# A nanobody against a bacterial SnoaL-like protein

One glutamate stood out in this site, a charged side chain on a β-strand in the company of tyrosines and tryptophans. It belonged to a bacterial SnoaL-like domain-containing protein, the target of a 120-residue nanobody. All structures and outcomes here were computed, and none has been tested experimentally.

Target sequence: MTKQEFKAMLDTLAADWEQKKYDHAASFFAVDVKYGDPIRYQFTSRPELLAFFRNDEGYDQRTVWHTVLFDQELQIGVVEYTYEGTHRYHGMVLIRISGKEITHWREYQHISPLAWEEFVGVTKF

Starting nanobody: QVQLQESGGGLVQAGGSLRLSCAASGSTSGIYAMDWDRQAPGKQRELVATILDDGTTFYADSVKGRFTISRDNAKNTVYLQMNSLKPEDTAVYYCNAEVNPTALGGINYWGQGTQVTVSS

Structure prediction before any mutation:
């Protein structure tokens, strides 16, 4: 996967979630994907991840990608984001790609009332 | 699958106090945040107070200093202590729990609501 393809996939994922296209969003993940947050949850398959996506209660939600780094040789991405929904939170995702599919998704997030620019403050670049 | 049951609503005179309760049951281990929201007739729902799994709290400016959110982890119950109530606080109050946050968003569970009416 190229850097341009990786960014396009992220933009599609954000659009799919906003439009509740959960089957299409899940199709970017490997059947045996490892998806989680080390503190709270881990999903170990696409069917499990799709079931999680479909538990959406119909809230307006929106994800904005900020920093997008992708190493084409390693097929590893690092992405910073803001999620807006019932709560605002900011986070980072470490992503591993094999072929055209996400095999690993590990994230860390922090709830905050601050807008992204205020949240990162003097570390913004 | 989280179930939420609110209680403690009612009619109170301006300047009075009420305490709302929200009992959570089911698969509660993934809860990231619980909050109280309110909706007055003809208005959009608004966030009133939030408590995170680490105990951090946030409040809407309109209730800051008057309302206190708290949690009893042993009972999986969240409370809203409402003091110095005003007619503008009249609304249906809803409990929410968000679980398993991700860049896609978490899963939100809602209670059925409890009516709070503040009379002059």

Numbering is sequential along each chain and follows no antibody scheme. Every mutation was made in the nanobody, starting from the best design so far, which I call the working design.

At the outset, the tip of CDR3 reached that glutamate, target Glu107, through binder Thr102 and Ala103, while binder Leu104 lay against target Trp17 and Phe53. CDR1 and CDR2 met target Arg40, His87 and Ile111.

## CDR1 and the tip of CDR3

Following p.Tyr32Phe/p.Thr102Ser, the target was predicted to be bound better, and this became the working design. Phe32 in CDR1 kept the tyrosine's packing against target Arg40, Tyr89 and Ile111, giving up its hydrogen bond to the Ile111 backbone. Ser102 kept the threonine's hydrogen bonds to target Tyr35 and Glu107. The ring and the hydroxyl both survived, but neither mutation can be credited separately.

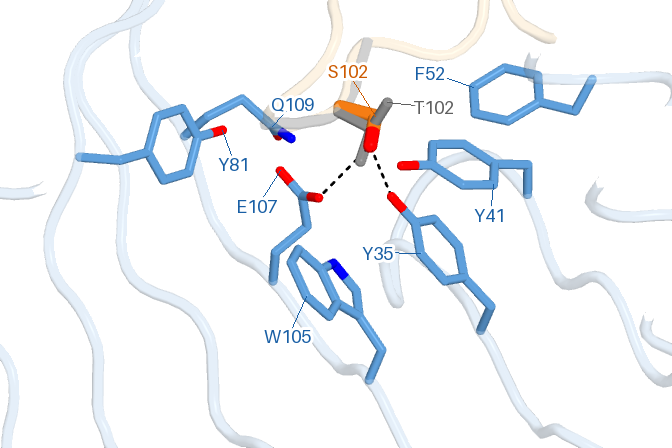
The p.Thr102Ser site with target Tyr35, Phe52 and Glu107, showing the old side chain in gray, the new in orange and the target's residues in blue. Throughout, dashed lines are the polar contacts of just the one model drawn; only those that persist from model to model count as bonds in the text.

Given p.Glu98Leu/p.Ala103Leu/p.Gly105Leu, the model expected greatly diminished binding and could not place the nanobody reliably. In CDR3, Glu98 had hydrogen-bonded to target His87 and Tyr89, Ala103 had nestled against Trp17, Trp65 and Tyr81, and Gly105 had skimmed Phe52. Lost polar bonds or crowding could each have been responsible.

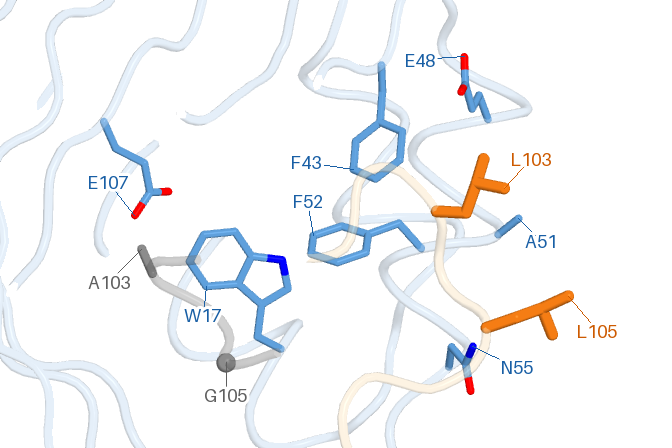
The p.Ala103Leu/p.Gly105Leu changes overlaid on the earlier pose, with target Trp17, Phe52 and Glu107.

Introduced into the working design, p.Leu52Tyr/p.Ser102Ile/p.Asn108Lys produced a large loss in predicted binding, with no trustworthy pose. Leu52 in CDR2 had rested on target Ile111, and Asn108 in CDR3 had hydrogen-bonded to target Thr86. Isoleucine cannot make the bonds of Ser102 to target Tyr35 and Glu107, which made it one suspect among the three.

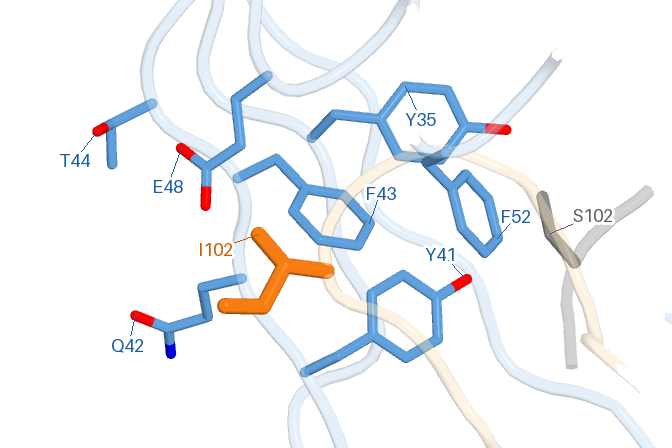
The p.Ser102Ile change overlaid on the earlier pose, with target Tyr35, Tyr41 and Phe52.

With p.Phe32Asn, what came out was a decline in modelled binding. The asparagine hydrogen-bonded to target Arg40 and Tyr89, but no longer packed against Tyr89 or Ile111 as the ring had. I took this to mean that a broad aromatic face was worth more here than new polar bonds.

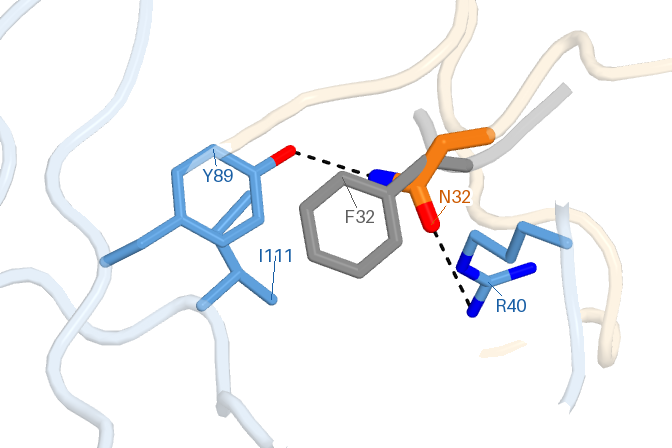
The p.Phe32Asn site with target Arg40, Tyr89 and Ile111.

## Along CDR3 and the neighbouring CDR1

Grafting p.Asp35Ser/p.Gly106Arg onto the working design greatly loosened its predicted grip and left its position uncertain. Asp35 in CDR1 had hydrogen-bonded to target His87, while Gly106 in CDR3 had only brushed target Asn55 and Tyr89. Serine may have fallen short of the histidine, or arginine may have lacked room in this loop arrangement.

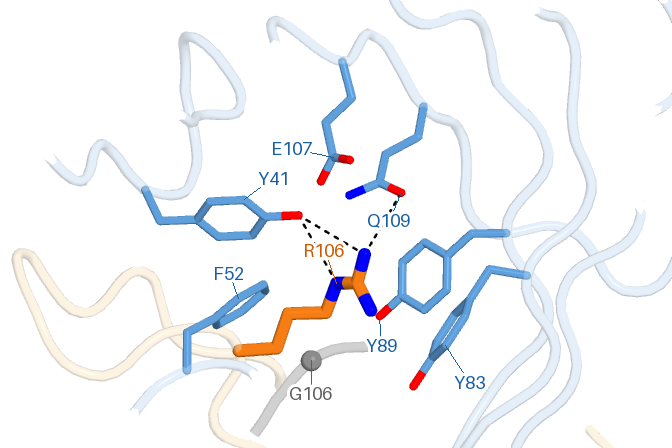
The p.Gly106Arg site with target Phe52, Tyr83 and Tyr89.

Following p.Pro101Glu, the target was expected to be bound far worse, and no dependable pose emerged. Pro101 had packed against target Arg40, Tyr89 and Gln109, with backbone hydrogen bonds to Tyr41 and Gln109. Proline restricts the backbone and offers a compact nonpolar surface, and a flexible, charged glutamate probably replaced neither property.

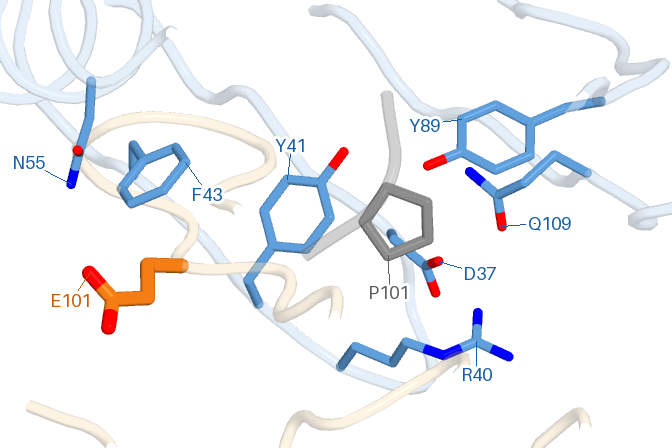
The p.Pro101Glu change overlaid on the earlier pose, with target Arg40, Tyr41, Tyr89 and Gln109.

Given p.Ser102Gly/p.Ile107Thr, the model expected diminished binding. Gly102 lost the hydrogen bonds to target Tyr35 and Glu107 and merely grazed its surroundings. Binder Thr107 kept the isoleucine's contact with target Asn55 but lost Phe52. Either loss could have explained the decline.

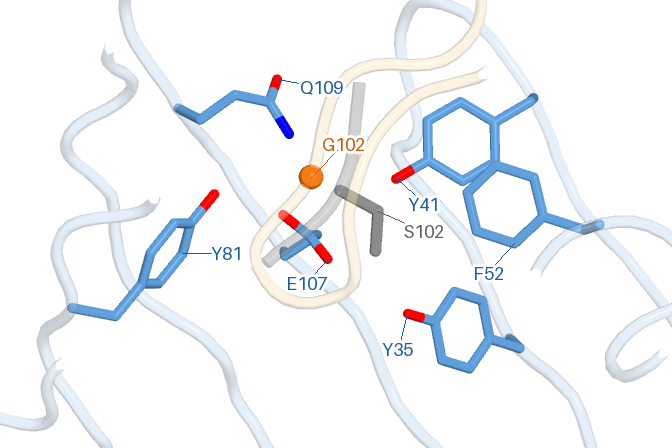
The p.Ser102Gly site with target Tyr35, Phe52 and Glu107.

Introduced into the working design, p.Gly105Thr produced a severe loss in computed binding, without a reliable pose. Gly105 had made only glancing contact with target Phe52, Tyr83 and Tyr89, so it had little to lose directly. More likely the loop needed glycine's small size or backbone freedom, which would also fit the earlier leucine variant.

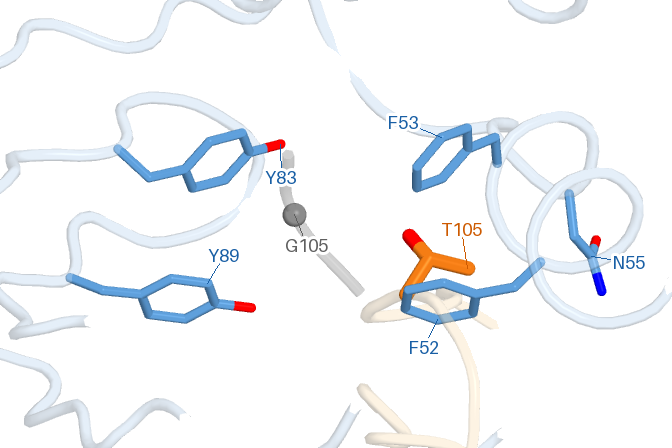
The p.Gly105Thr change overlaid on the earlier pose, with target Phe52, Tyr83 and Tyr89.

With p.Ala33Val, what came out was an improvement in predicted binding, and the mutation was carried forward. Ala33 in CDR1 had scarcely reached target His87 and Ile111, whereas valine packed against both. Filling that small gap apparently outweighed the loss of the hydrogen bond between binder Asn108 and target Thr86.

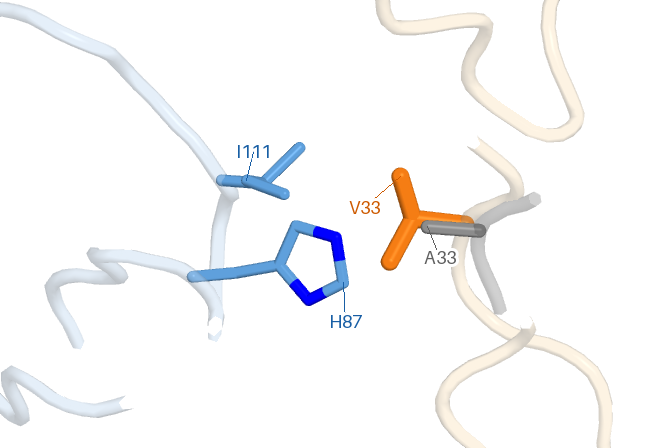
The p.Ala33Val site with target His87 and Ile111.

## The flanks of CDR3

Grafting p.Gly106Arg alone onto the working design greatly loosened its modelled grip. Arginine replaced the glycine's backbone bond to target Tyr89 with a salt bridge to Asp56 and packing against Tyr83 and Tyr89. However, binder Pro101 lost its packing on target Gln109, Ser102 its backbone bond to Tyr89, and Ala103 its contact with Trp65. In this setting, the salt bridge seemed to come at the cost of unseating the tip.

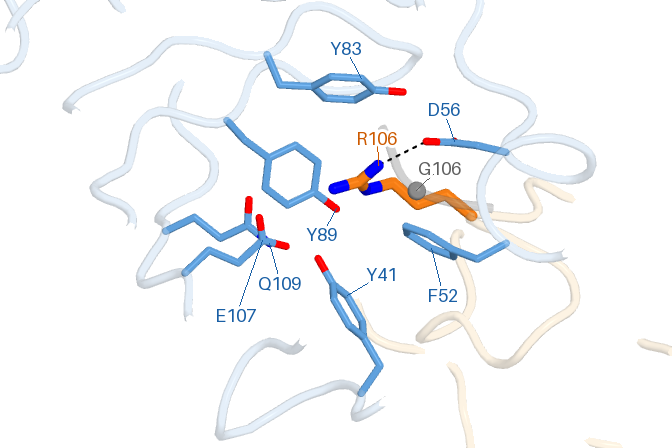
The p.Gly106Arg site with target Asp56, Tyr83 and Tyr89.

Following p.Asn100Val, the target was predicted to be bound worse. The asparagine had packed against target Tyr41, and valine added Phe43 and Phe52, seemingly a good hydrophobic match. Binder Glu98 lost its hydrogen bond to target Tyr89, but other contacts formed, so the contacts did not clearly explain the result.

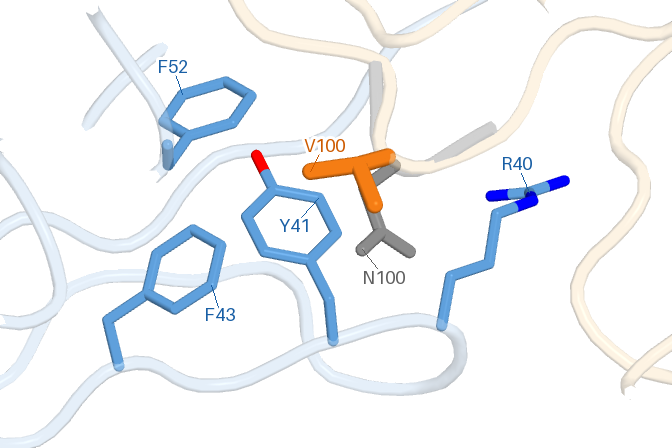
The p.Asn100Val site with target Tyr41, Phe43 and Phe52.

Given p.Pro101Gly/p.Ala103Pro, the model expected sharply diminished binding and settled on no credible pose. Glycine removed the ring that had lain against target Arg40, Tyr89 and Gln109. Ala103 had made backbone hydrogen bonds to target Thr63 and Glu107, and proline has no amide hydrogen to donate. Either change could have disrupted the tip.

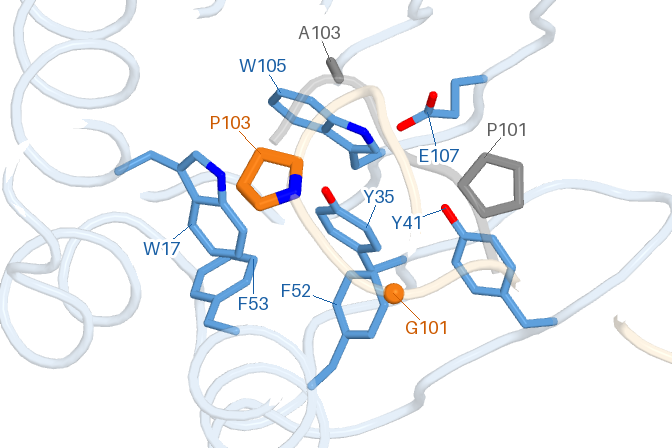
The p.Pro101Gly/p.Ala103Pro changes overlaid on the earlier pose, with target Trp17, Tyr41 and Glu107.

Introduced into the working design, p.Asn100Val/p.Gly106Arg/p.Ile107Asn produced a large gain in predicted binding, and all three mutations were kept. Arg106 again formed a salt bridge with target Asp56, but now also lay along Glu57, Gly58 and Gln61 and hydrogen-bonded to the Tyr59 backbone. Val100 packed against target Asp37, Arg40, Tyr41, Tyr89 and Gln109, while binder Asn107 retained the contact with Phe52 but not Asn55.

The changes spread beyond CDR3. The backbone of binder Gly30 and Ile31 bonded to target Arg40, framework Asp37 hydrogen-bonded to target Tyr59, and Val33 lost the packing it had gained earlier. Since Val100 and Arg106 had each lowered predicted binding alone, I inferred that the combination seated the nanobody differently. Asn107 may have permitted that shift, but it was never tried by itself.

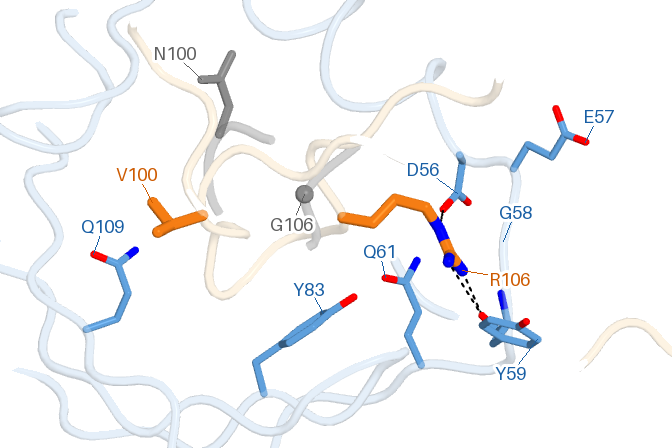
The p.Asn100Val/p.Gly106Arg sites with target Asp56, Glu57, Tyr59, Gln61 and Gln109.

## CDR3 from tip to base

With p.Ser102Val, what came out was a steep decline in expected binding, and no convincing pose. Serine had hydrogen-bonded to target Tyr35 and Glu107. Valine resembles the original threonine in shape but has no hydroxyl, so it probably left those polar groups covered and unpartnered. The isoleucine and glycine variants also fitted a need for that hydroxyl.

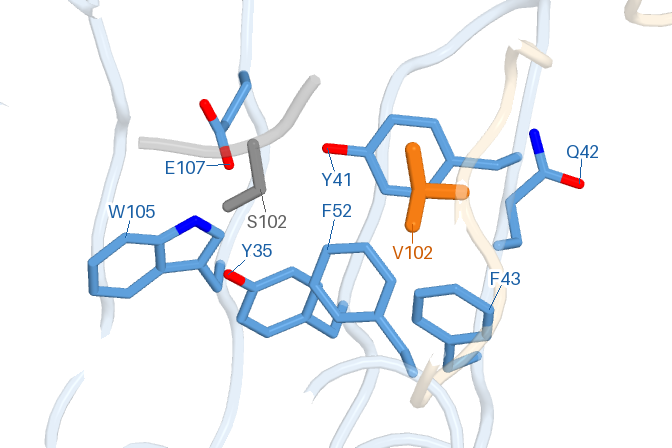
The p.Ser102Val change overlaid on the earlier pose, with target Tyr35, Phe52 and Glu107.

Grafting p.Leu52Val/p.Arg106Gly onto the working design greatly loosened its computed grip. Binder Val52 still packed against target Ile111, but Gly106 lost the salt bridge to Asp56 and the bonds to Tyr59 and Gln61. The CDR1 backbone also let go of target Arg40. This suggested that the new arrangement depended on the arginine, though the CDR2 mutation may have contributed.

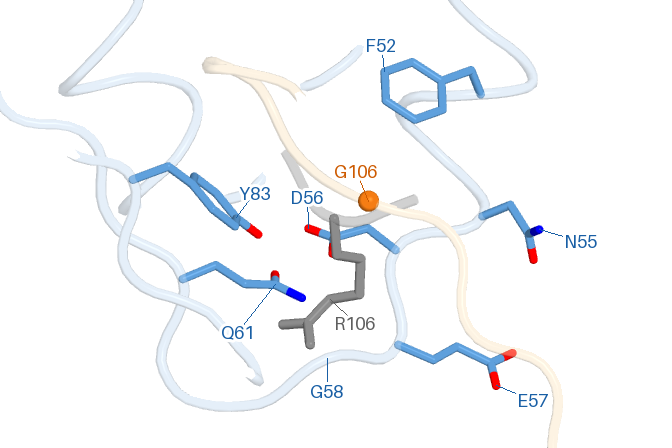
The p.Arg106Gly site with target Asp56, Glu57, Gly58 and Gln61.

Following p.Tyr109Phe, the target was predicted to be bound about as well as before, and the tyrosine was retained. At the base of CDR3, either ring only skimmed target Asn55, so the hydroxyl appeared to matter little.

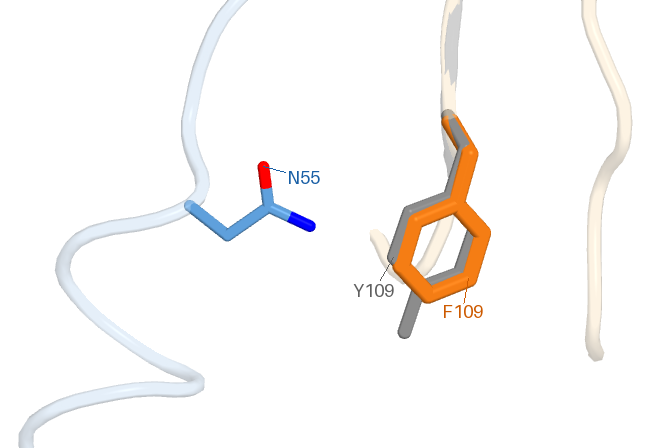
The p.Tyr109Phe site with target Asn55.

## The whole interface

The best design overall carried p.Tyr32Phe/p.Ala33Val/p.Asn100Val/p.Thr102Ser/p.Gly106Arg/p.Ile107Asn. It was predicted to bind far better than the starting nanobody, with a confidently modelled interface.

Final nanobody: QVQLQESGGGLVQAGGSLRLSCAASGSTSGIFVMDWDRQAPGKQRELVATILDDGTTFYADSVKGRFTISRDNAKNTVYLQMNSLKPEDTAVYYCNAEVVPSALGRNNYWGQGTQVTVSS

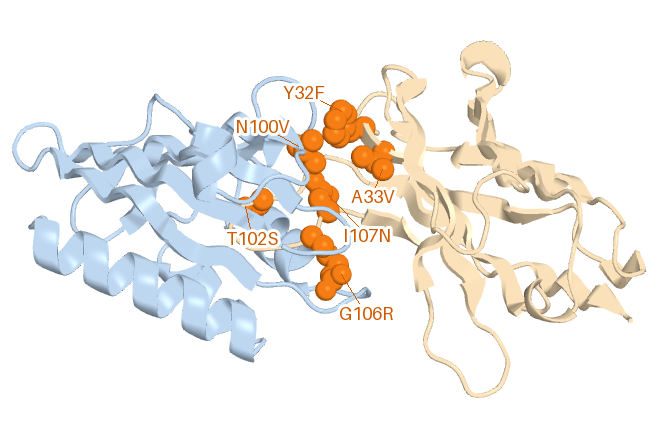
The whole final complex, with the target in pale blue, the binder in pale orange and the side chains that differ from the start as orange spheres.

The predictions favored a compact CDR3 tip, with a small hydroxyl side chain at binder position 102 for target Tyr35 and Glu107. Around it they favored Pro101 against target Tyr89, Ala103 with its backbone free to bond to Thr63 and Glu107, and glycine at 105. Binder Leu104, never varied, occupied the hydrophobic patch formed by target Leu13, Phe29, Phe53, Trp65 and Trp105.

Outside the tip, they favored an aromatic ring at binder position 32 against target Arg40, Tyr89 and Ile111. Valine at 33 helped while it could reach target His87 and Ile111. Arginine at 106 suited the target's loop from Asp56 to Gln61, but was favored only together with Val100 and Asn107.

On these predictions, the things to avoid were losing the hydroxyl at 102, replacing Pro101, adding bulk at 105, trading the ring at 32 for a small polar group, and introducing Val100 or Arg106 alone.